Reading an antibody interface with DNA polymerase beta

The target is DNA polymerase beta from Chromatiaceae, or possibly one domain of it: MQPTADNTRPPFDFSKLKARWAREQAETSAESSRLRDQVSREVPPILRRYGVGRAYLFGSIAEGRAHARSDVDLLVMDVPAAIYWDLRHDLEQALGRPLDLLTQDDDPVLVGKIIARGELIDGPHP

The starting binder is an antibody Fv with a heavy chain (HC) and a light chain (LC): VH: EVQLQESGAELVRPGTSVKMSCKAAGYTFTSYLMGWVKQRPGHGLEWIGDIYPSTGGTNYNEKFKGKATLTADTSSSTAYMQLSSLTSEDSALYYCARNSLGPRSGFSYWGQGTLVTVSA VL: DIVMTQSPASLSASVGETVTITCRASENVMNYLTWYQQKQGKSPQLLVYNTDNLAEGVPSRFSGSGSGTQFSLKINSLQPEDFGSYYCQHGYKLPFTFGTGTKLEIK

Co-folded model of the target and the binder:
Amino acid sequence: MQPTADNTRPPFDFSKLKARWAREQAETSAESSRLRDQVSREVPPILRRYGVGRAYLFGSIAEGRAHARSDVDLLVMDVPAAIYWDLRHDLEQALGRPLDLLTQDDDPVLVGKIIARGELIDGPHP
Amino acid sequence: EVQLQESGAELVRPGTSVKMSCKAAGYTFTSYLMGWVKQRPGHGLEWIGDIYPSTGGTNYNEKFKGKATLTADTSSSTAYMQLSSLTSEDSALYYCARNSLGPRSGFSYWGQGTLVTVSA
Amino acid sequence: DIVMTQSPASLSASVGETVTITCRASENVMNYLTWYQQKQGKSPQLLVYNTDNLAEGVPSRFSGSGSGTQFSLKINSLQPEDFGSYYCQHGYKLPFTFGTGTKLEIK
């Protein structure tokens, strides 16, 4: 966009705004990739130790929208209620951040949506 | 219909123990955690702990470790709580309450409460 | 332990009014916030689970909202049967804790 000869003030320069948005998107994408990689590396061995079923990543990390304070959102199937808190503790310790851990015992509509659209990170593909 | 029927009121002496029961009906007893909650005037509601009947696995509020012991008998669909070394601070209304479907979140069904009165 | 603080501690209102009760958690409990109603001499009853899901049989004039550390229970068009005590409770981590309670009284 070019200023005109009659303009005594320069036009608003959107290039700085565009540059900031691009930097923010790149940072979010990089953070999401880093967290996704951490989850894929650290979560499956813990799940296998507990003998639980398939696991799905969902939420901001799976969608590429994570920021530094984002929680990890996991759905893990076949988790007995008796081991839930031990499993969550070990996962949170390994990930070093808050975890929202859903299981087959959560709202079946939400569980179904996560299975359909979430990122499988442990267990056989459907 | 889900029902939790608790045992009757107890009048007991300090230093003794009491064991109360919670008989479950209308659902698969072994599929849900059974929680226990204390209520006293002026102290509100306090979570004591829970038990998973199929395994006998328990979680206790640290405040009640050594005070409360949770057990379950799957053959009679009955959960039990024993309180030991009773003091006047243990005088309260005690509820059994079934968790919702999973280990988190609230209690979908409550018993009618067992009143424990500790009196010299 | 997570401290759950309700306000107001008591509230007087007339039938037909709309009231809001709040619950504050000392730590982030995500959406694992439950509301109970307890009428005089009765056990608590589940009203709302996971912040905004109405329990079976609960009238639509009840609604929950919030997230993290700040939560509200709203009762539209109060009915005579709505008077009693209300408690919030978090289910995010052990130990579970209950709010301090709100007594809703008829004006």

Numbering runs sequentially along each chain, and residues marked HC or LC belong to the binder. Every structure and outcome here is computed, with designs judged by their predicted interfaces rather than by measurement.

The site spans a helical stretch of the target from Ala81 to Arg88, a strand from Asp100 to Leu102, and the loop residues Asp71, Asp105 and Asp106. It thus offers small and aromatic side chains to pack against, with acidic groups nearby. Each candidate is made from the incumbent, the best design so far, and compared with it.

What happens with HC R104Y, in CDR-H3? Predicted affinity falls sharply. HC Arg104 packs against the target's Tyr84 and Trp85, hydrogen-bonds to Tyr84 and the backbone of target Leu101, and forms a salt bridge with Asp106. Tyrosine could pack against rings, but it lacks the charge and the array of hydrogen-bond donors, which probably matters. The candidate has no reliable pose, so its own contacts are unknown.

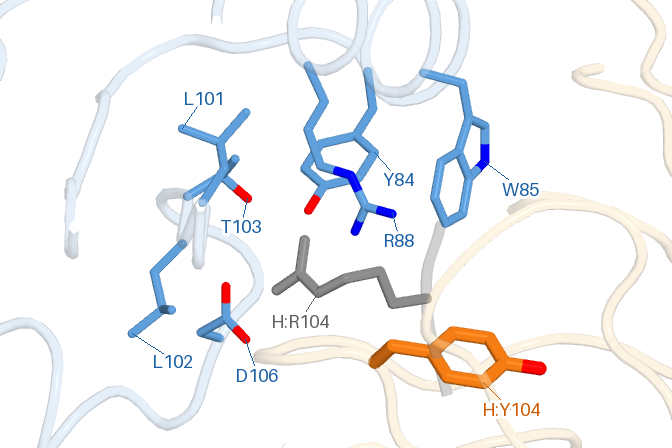
HC R104Y is overlaid on the earlier pose near target Tyr84, Trp85 and Asp106, with the old side chain gray, the new one orange and target residues blue. Dashes in these pictures mark polar contacts in a single prediction; some don't hold up in repeat predictions, and the text doesn't count them.

How do HC L101D, HC G102Y and LC L94V fare together? They rank far lower, and the complex cannot be modelled with confidence. In the incumbent, HC Leu101 lies against target Asp105, HC Gly102 grazes it, and LC Leu94 in CDR-L3 rests on target Trp85. Aspartate could repel Asp105, tyrosine could crowd the loop, and valine has less reach than leucine, but these effects cannot be separated.

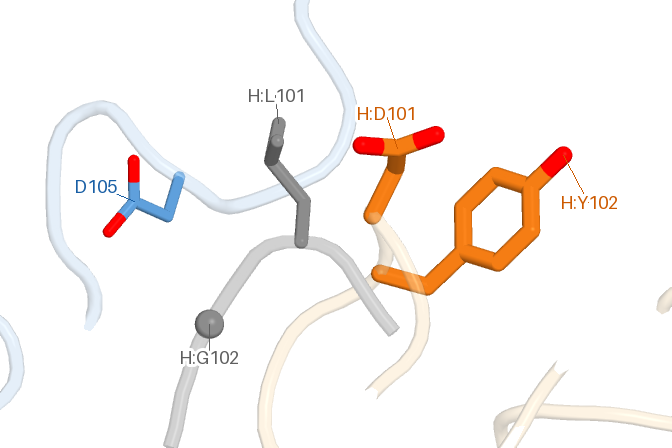
HC L101D and G102Y are overlaid on the earlier pose beside target Asp105.

What about HC L33K, HC R104D and LC G91R? This candidate is predicted to bind much more weakly and has no dependable pose. HC Leu33, in CDR-H1, normally covers target Ala81, while LC Gly91 only brushes target Trp85. The changes bring charges to these nonpolar surfaces and put an acid where HC Arg104 paired with target Asp106. Any of them could be responsible.

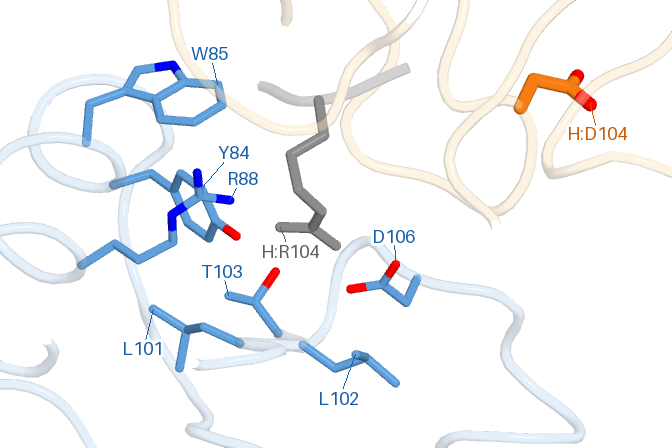
HC R104D is overlaid on the earlier pose among target Tyr84, Trp85 and Asp106.

Where does HC P103R with HC R104T leave the design? Its predicted affinity is far lower. Both original residues pack against the target's Tyr84 and Trp85, and no convincing pose emerges without them. An arginine remains in the loop, but one position earlier it presumably points elsewhere. Threonine is short, and losing proline may also loosen the loop.

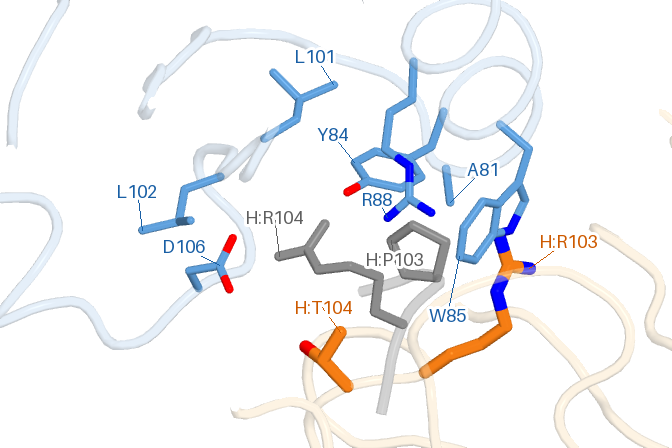
HC P103R and R104T are overlaid on the earlier pose near target Tyr84 and Trp85.

What does HC L33P do alone? It is computed to be strongly unfavorable, leaving the binder's placement uncertain. Proline has less reach toward target Ala81 than leucine, and it also restricts the backbone and removes an amide hydrogen. The cost could come from lost packing or from a distorted CDR-H1.

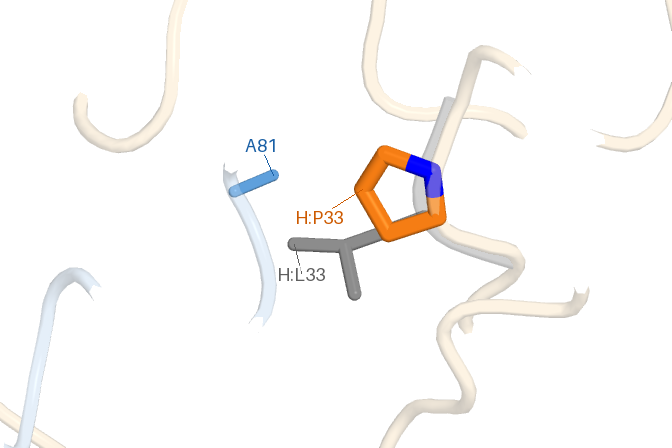
HC L33P is overlaid on the earlier pose beside target Ala81.

How does the pairing of HC Y52D and LC M30R compare? Predicted affinity rises, and this candidate becomes the incumbent. In CDR-L1, LC Met30 lay against the target's Asp71 and Asp100, whereas LC Arg30 forms a salt bridge with Asp71. In CDR-H2, HC Tyr52 covered target Ala81 and Ala82, and the smaller HC Asp52 keeps only Ala82. Matching a positive charge to an acidic patch is a plausible reason for the gain, although neither change is tested alone.

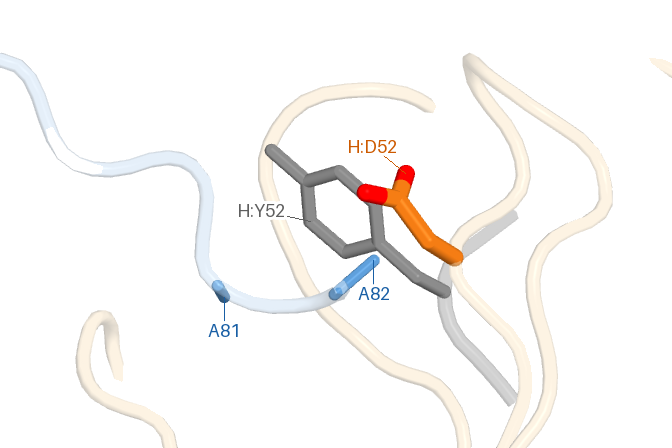
HC Y52D is shown beside target Ala81 and Ala82.

What comes of LC R30N with LC L94F? The pair ranks far below the incumbent and yields no trustworthy pose. Neutral asparagine cannot keep the salt bridge to target Asp71, and phenylalanine puts a larger, rigid ring where leucine fitted against target Trp85. Either could account for the drop.

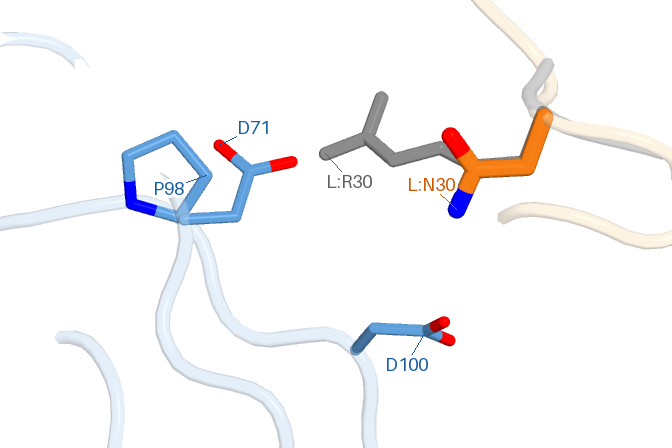
LC R30N is overlaid on the earlier pose near target Asp71 and Asp100.

And LC R30Y, Y32S and Y92R together? Predicted affinity falls steeply, with no clear binding arrangement. Tyrosine at LC position 30 gives up the charge facing target Asp71, and serine is probably too short for the hydrogen bond that LC Tyr32 makes to target Asp100. LC Tyr92 bonds to target Arg88 through its backbone, which arginine could also do, though it might bring like charges together.

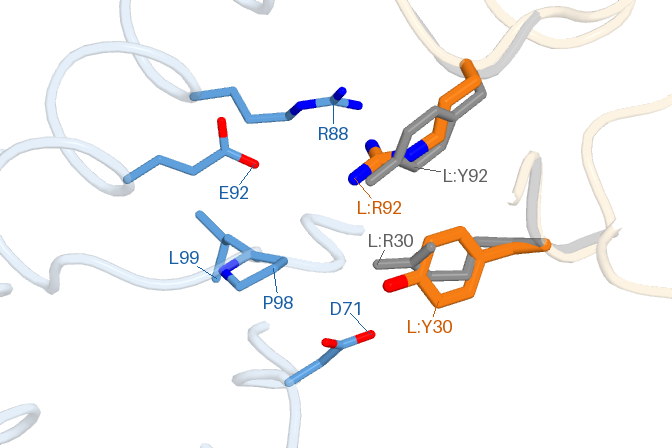
LC Y92R and R30Y are overlaid on the earlier pose near target Asp71, Arg88 and Glu92.

What is the effect of HC R104W, LC G91I and LC K93D? The combination is computed to be highly unfavorable and gives no settled pose. Tryptophan removes a charge that sits near target Arg88, but also the salt bridge to target Asp106. LC Gly91 only skims target Trp85, and LC Lys93 skims Trp85 and Arg88. The lost arginine is a likely contributor, though added bulk at LC position 91 or the reversed charge at 93 may matter too.

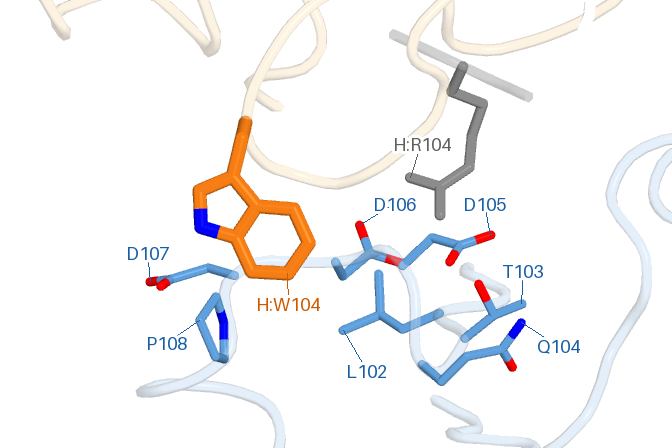
HC R104W is overlaid on the earlier pose near target Leu102, Asp105 and Asp106.

How do HC L33F, L101Y and R104L perform? They rank much lower, without a pose firm enough to read contacts from. Larger rings replace the leucines facing target Ala81 and Asp105, the latter now only a glancing contact. Leucine at HC position 104 stays capable of packing but cannot supply arginine's polar bonds, a loss that may explain part of the result.

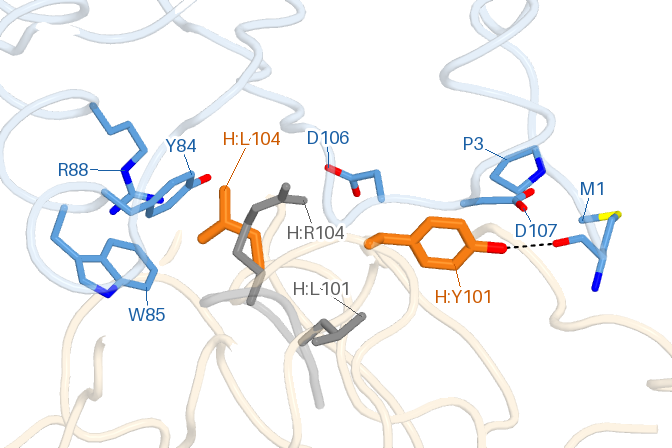
HC R104L and L101Y are shown with target Tyr84, Trp85, Arg88 and Asp106.

What follows from HC T55L and HC G102A? The design is predicted to bind far more weakly, and its pose is unresolved. HC Thr55 has only slight contact with target Ala82, as does HC Gly102 with target Asp105, so contacts do not explain the fall. Perhaps CDR-H3 needs a backbone shape that glycine adopts easily, but this pair cannot establish that.

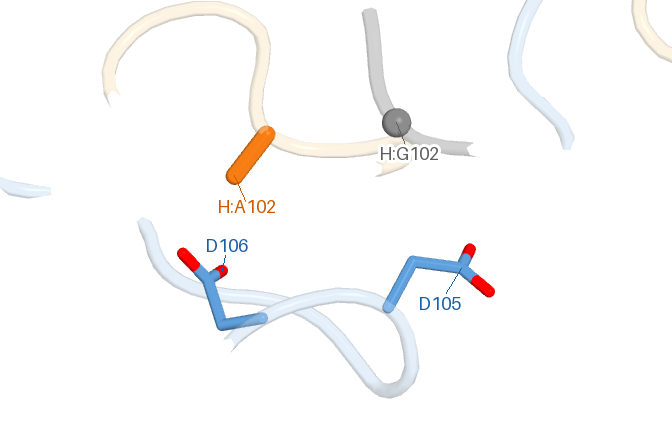
HC G102A is shown near target Asp105 and Asp106.

What does LC F96Y, in CDR-L3, do? Predicted affinity is higher, and the change is carried forward. Phenylalanine packs against target Trp85; tyrosine keeps that packing and adds a hydrogen bond to the same residue. The extra hydroxyl probably helps by finding a partner without displacing the ring.

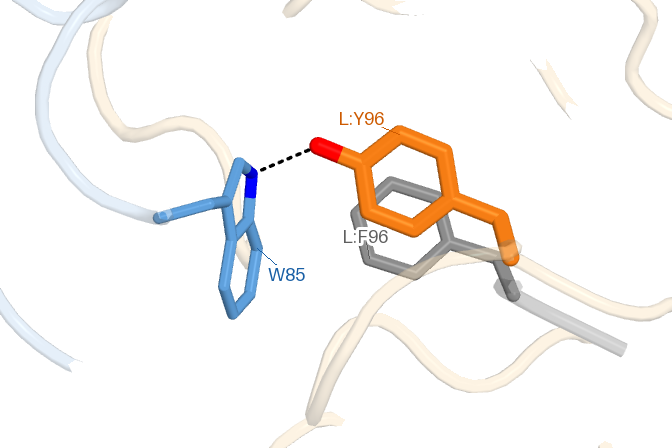
LC F96Y is shown beside target Trp85.

How about LC L94I? It ranks far lower, with no credible pose. Isoleucine matches leucine in size and is similarly hydrophobic, but it branches closer to the backbone. Since this is the only change, the result suggests that exact shape matters here, either against target Trp85 or within the loop.

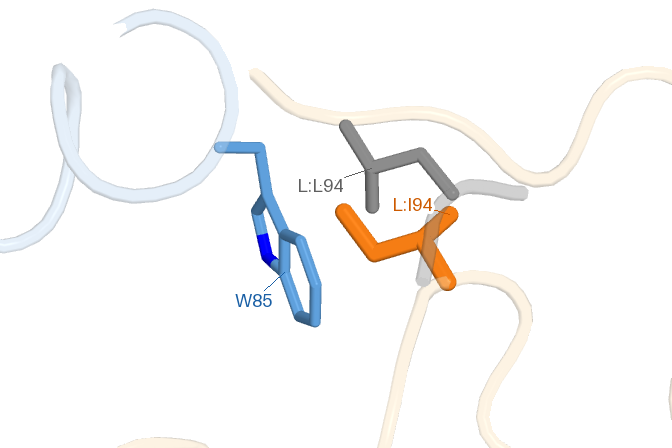
LC L94I is shown beside target Trp85.

What happens when LC Y92Q joins LC K93S? The candidate is predicted to bind more tightly and takes over as the incumbent. LC Gln92 retains the backbone hydrogen bond to target Arg88, so that bond needs no aromatic ring. LC Ser93, like the lysine, only brushes target Trp85 and Arg88, but carries no positive charge. LC Arg30 gains packing on target Asp100 while also coming near the like-charged Arg88. Less repulsion at position 93 or better packing may help, but the two changes share the credit.

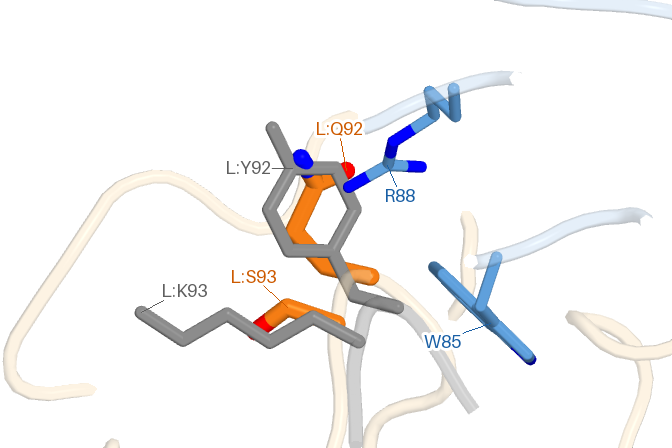
LC Y92Q and K93S are shown with target Trp85 and Arg88.

How do HC G57I, HC S108D and LC Y96F compare? Predicted affinity rises, and all three are kept. In CDR-H2, HC Ile57 packs on target Ala82, where glycine made no lasting contact. HC position 108 has no steady target contact before or after, and LC Phe96 keeps the packing on target Trp85 but gives up the hydrogen bond.

The surrounding contacts shift too. HC Asn59 now hydrogen-bonds to the backbone of target Ala82, and HC Pro103 gains packing on target Ala81 and Asp105. HC Arg104 loses its salt bridge to target Asp106 and pairs with Asp100, while LC Tyr32 moves its hydrogen bond from Asp100 to Asp106. LC Arg30 is no longer close to target Arg88. Fuller coverage of the alanines may drive the gain, and nothing shows that restoring phenylalanine helps by itself.

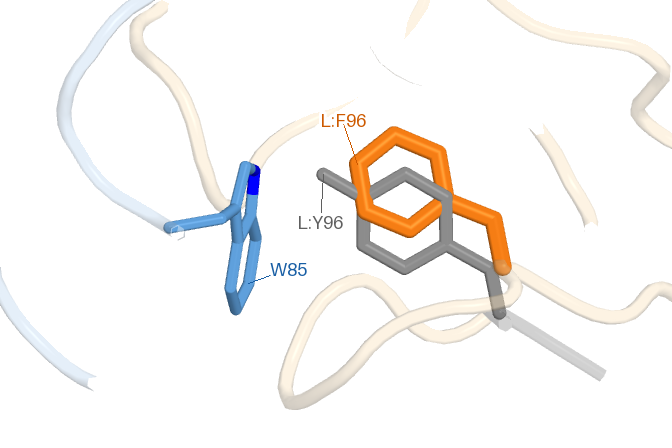
LC Y96F is shown beside target Trp85.

What do HC P103L and LC L94D bring? Predicted affinity is much lower, and no reliable pose is found. HC Pro103 fits against the target's Ala81, Tyr84 and Asp105, and leucine alters both its shape and its backbone constraint. Aspartate replaces a hydrophobic contact on target Trp85 with a charge. Both are plausible costs, and the incumbent stands.

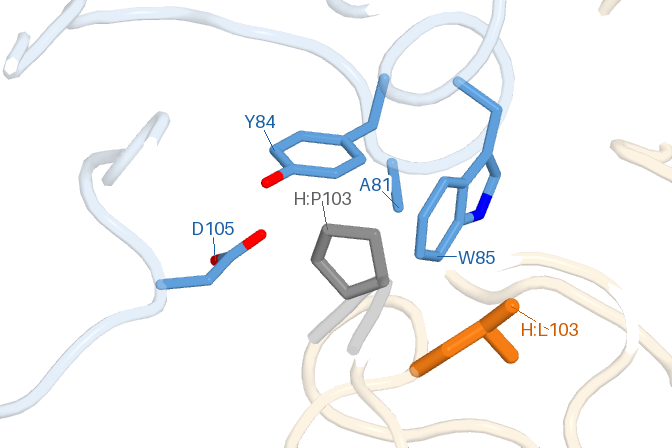
HC P103L is shown with target Ala81, Tyr84, Trp85 and Asp105.

The best design overall carries HC Y52D, G57I and S108D with LC M30R, Y92Q and K93S. It ranks far higher than the start, and its predicted interface is confident.

Its sequence is: VH: EVQLQESGAELVRPGTSVKMSCKAAGYTFTSYLMGWVKQRPGHGLEWIGDIDPSTGITNYNEKFKGKATLTADTSSSTAYMQLSSLTSEDSALYYCARNSLGPRSGFDYWGQGTLVTVSA VL: DIVMTQSPASLSASVGETVTITCRASENVRNYLTWYQQKQGKSPQLLVYNTDNLAEGVPSRFSGSGSGTQFSLKINSLQPEDFGSYYCQHGQSLPFTFGTGTKLEIK

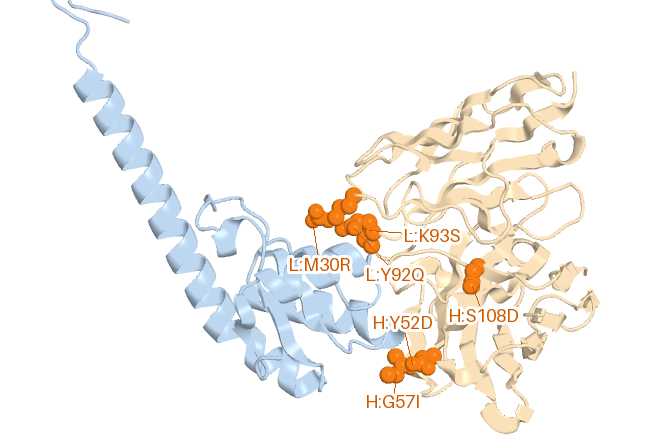
The whole final complex is shown with the target pale blue, the binder pale orange and side chains that differ from the start as orange spheres.

Against this target, the predictions favor close packing around Tyr84 and Trp85. Arginine at HC position 104 combines that packing with hydrogen bonds and a salt bridge, supported by HC Pro103. Trp85 is also served by leucine at LC position 94 and an aromatic ring at LC position 96, where tyrosine ranks higher in the only isolated comparison. Target Ala81 and Ala82 suit nonpolar cover from HC Leu33 and Ile57, with HC Asp52 alongside and HC Asn59 bonding to the backbone. The acidic residues suit positive or hydrogen-bonding partners: LC Arg30 for Asp71 and Asp100, and LC Tyr32 for Asp106. Near target Arg88, the favored design uses neutral residues at LC positions 92 and 93 and keeps a backbone hydrogen bond.

The predictions argue most directly against tyrosine at HC position 104, proline at HC position 33 and even isoleucine at LC position 94. Every other replacement at those positions also ranks far lower, as do those of HC Gly102, HC Pro103 and LC Arg30, but only in combinations, so these are weaker warnings.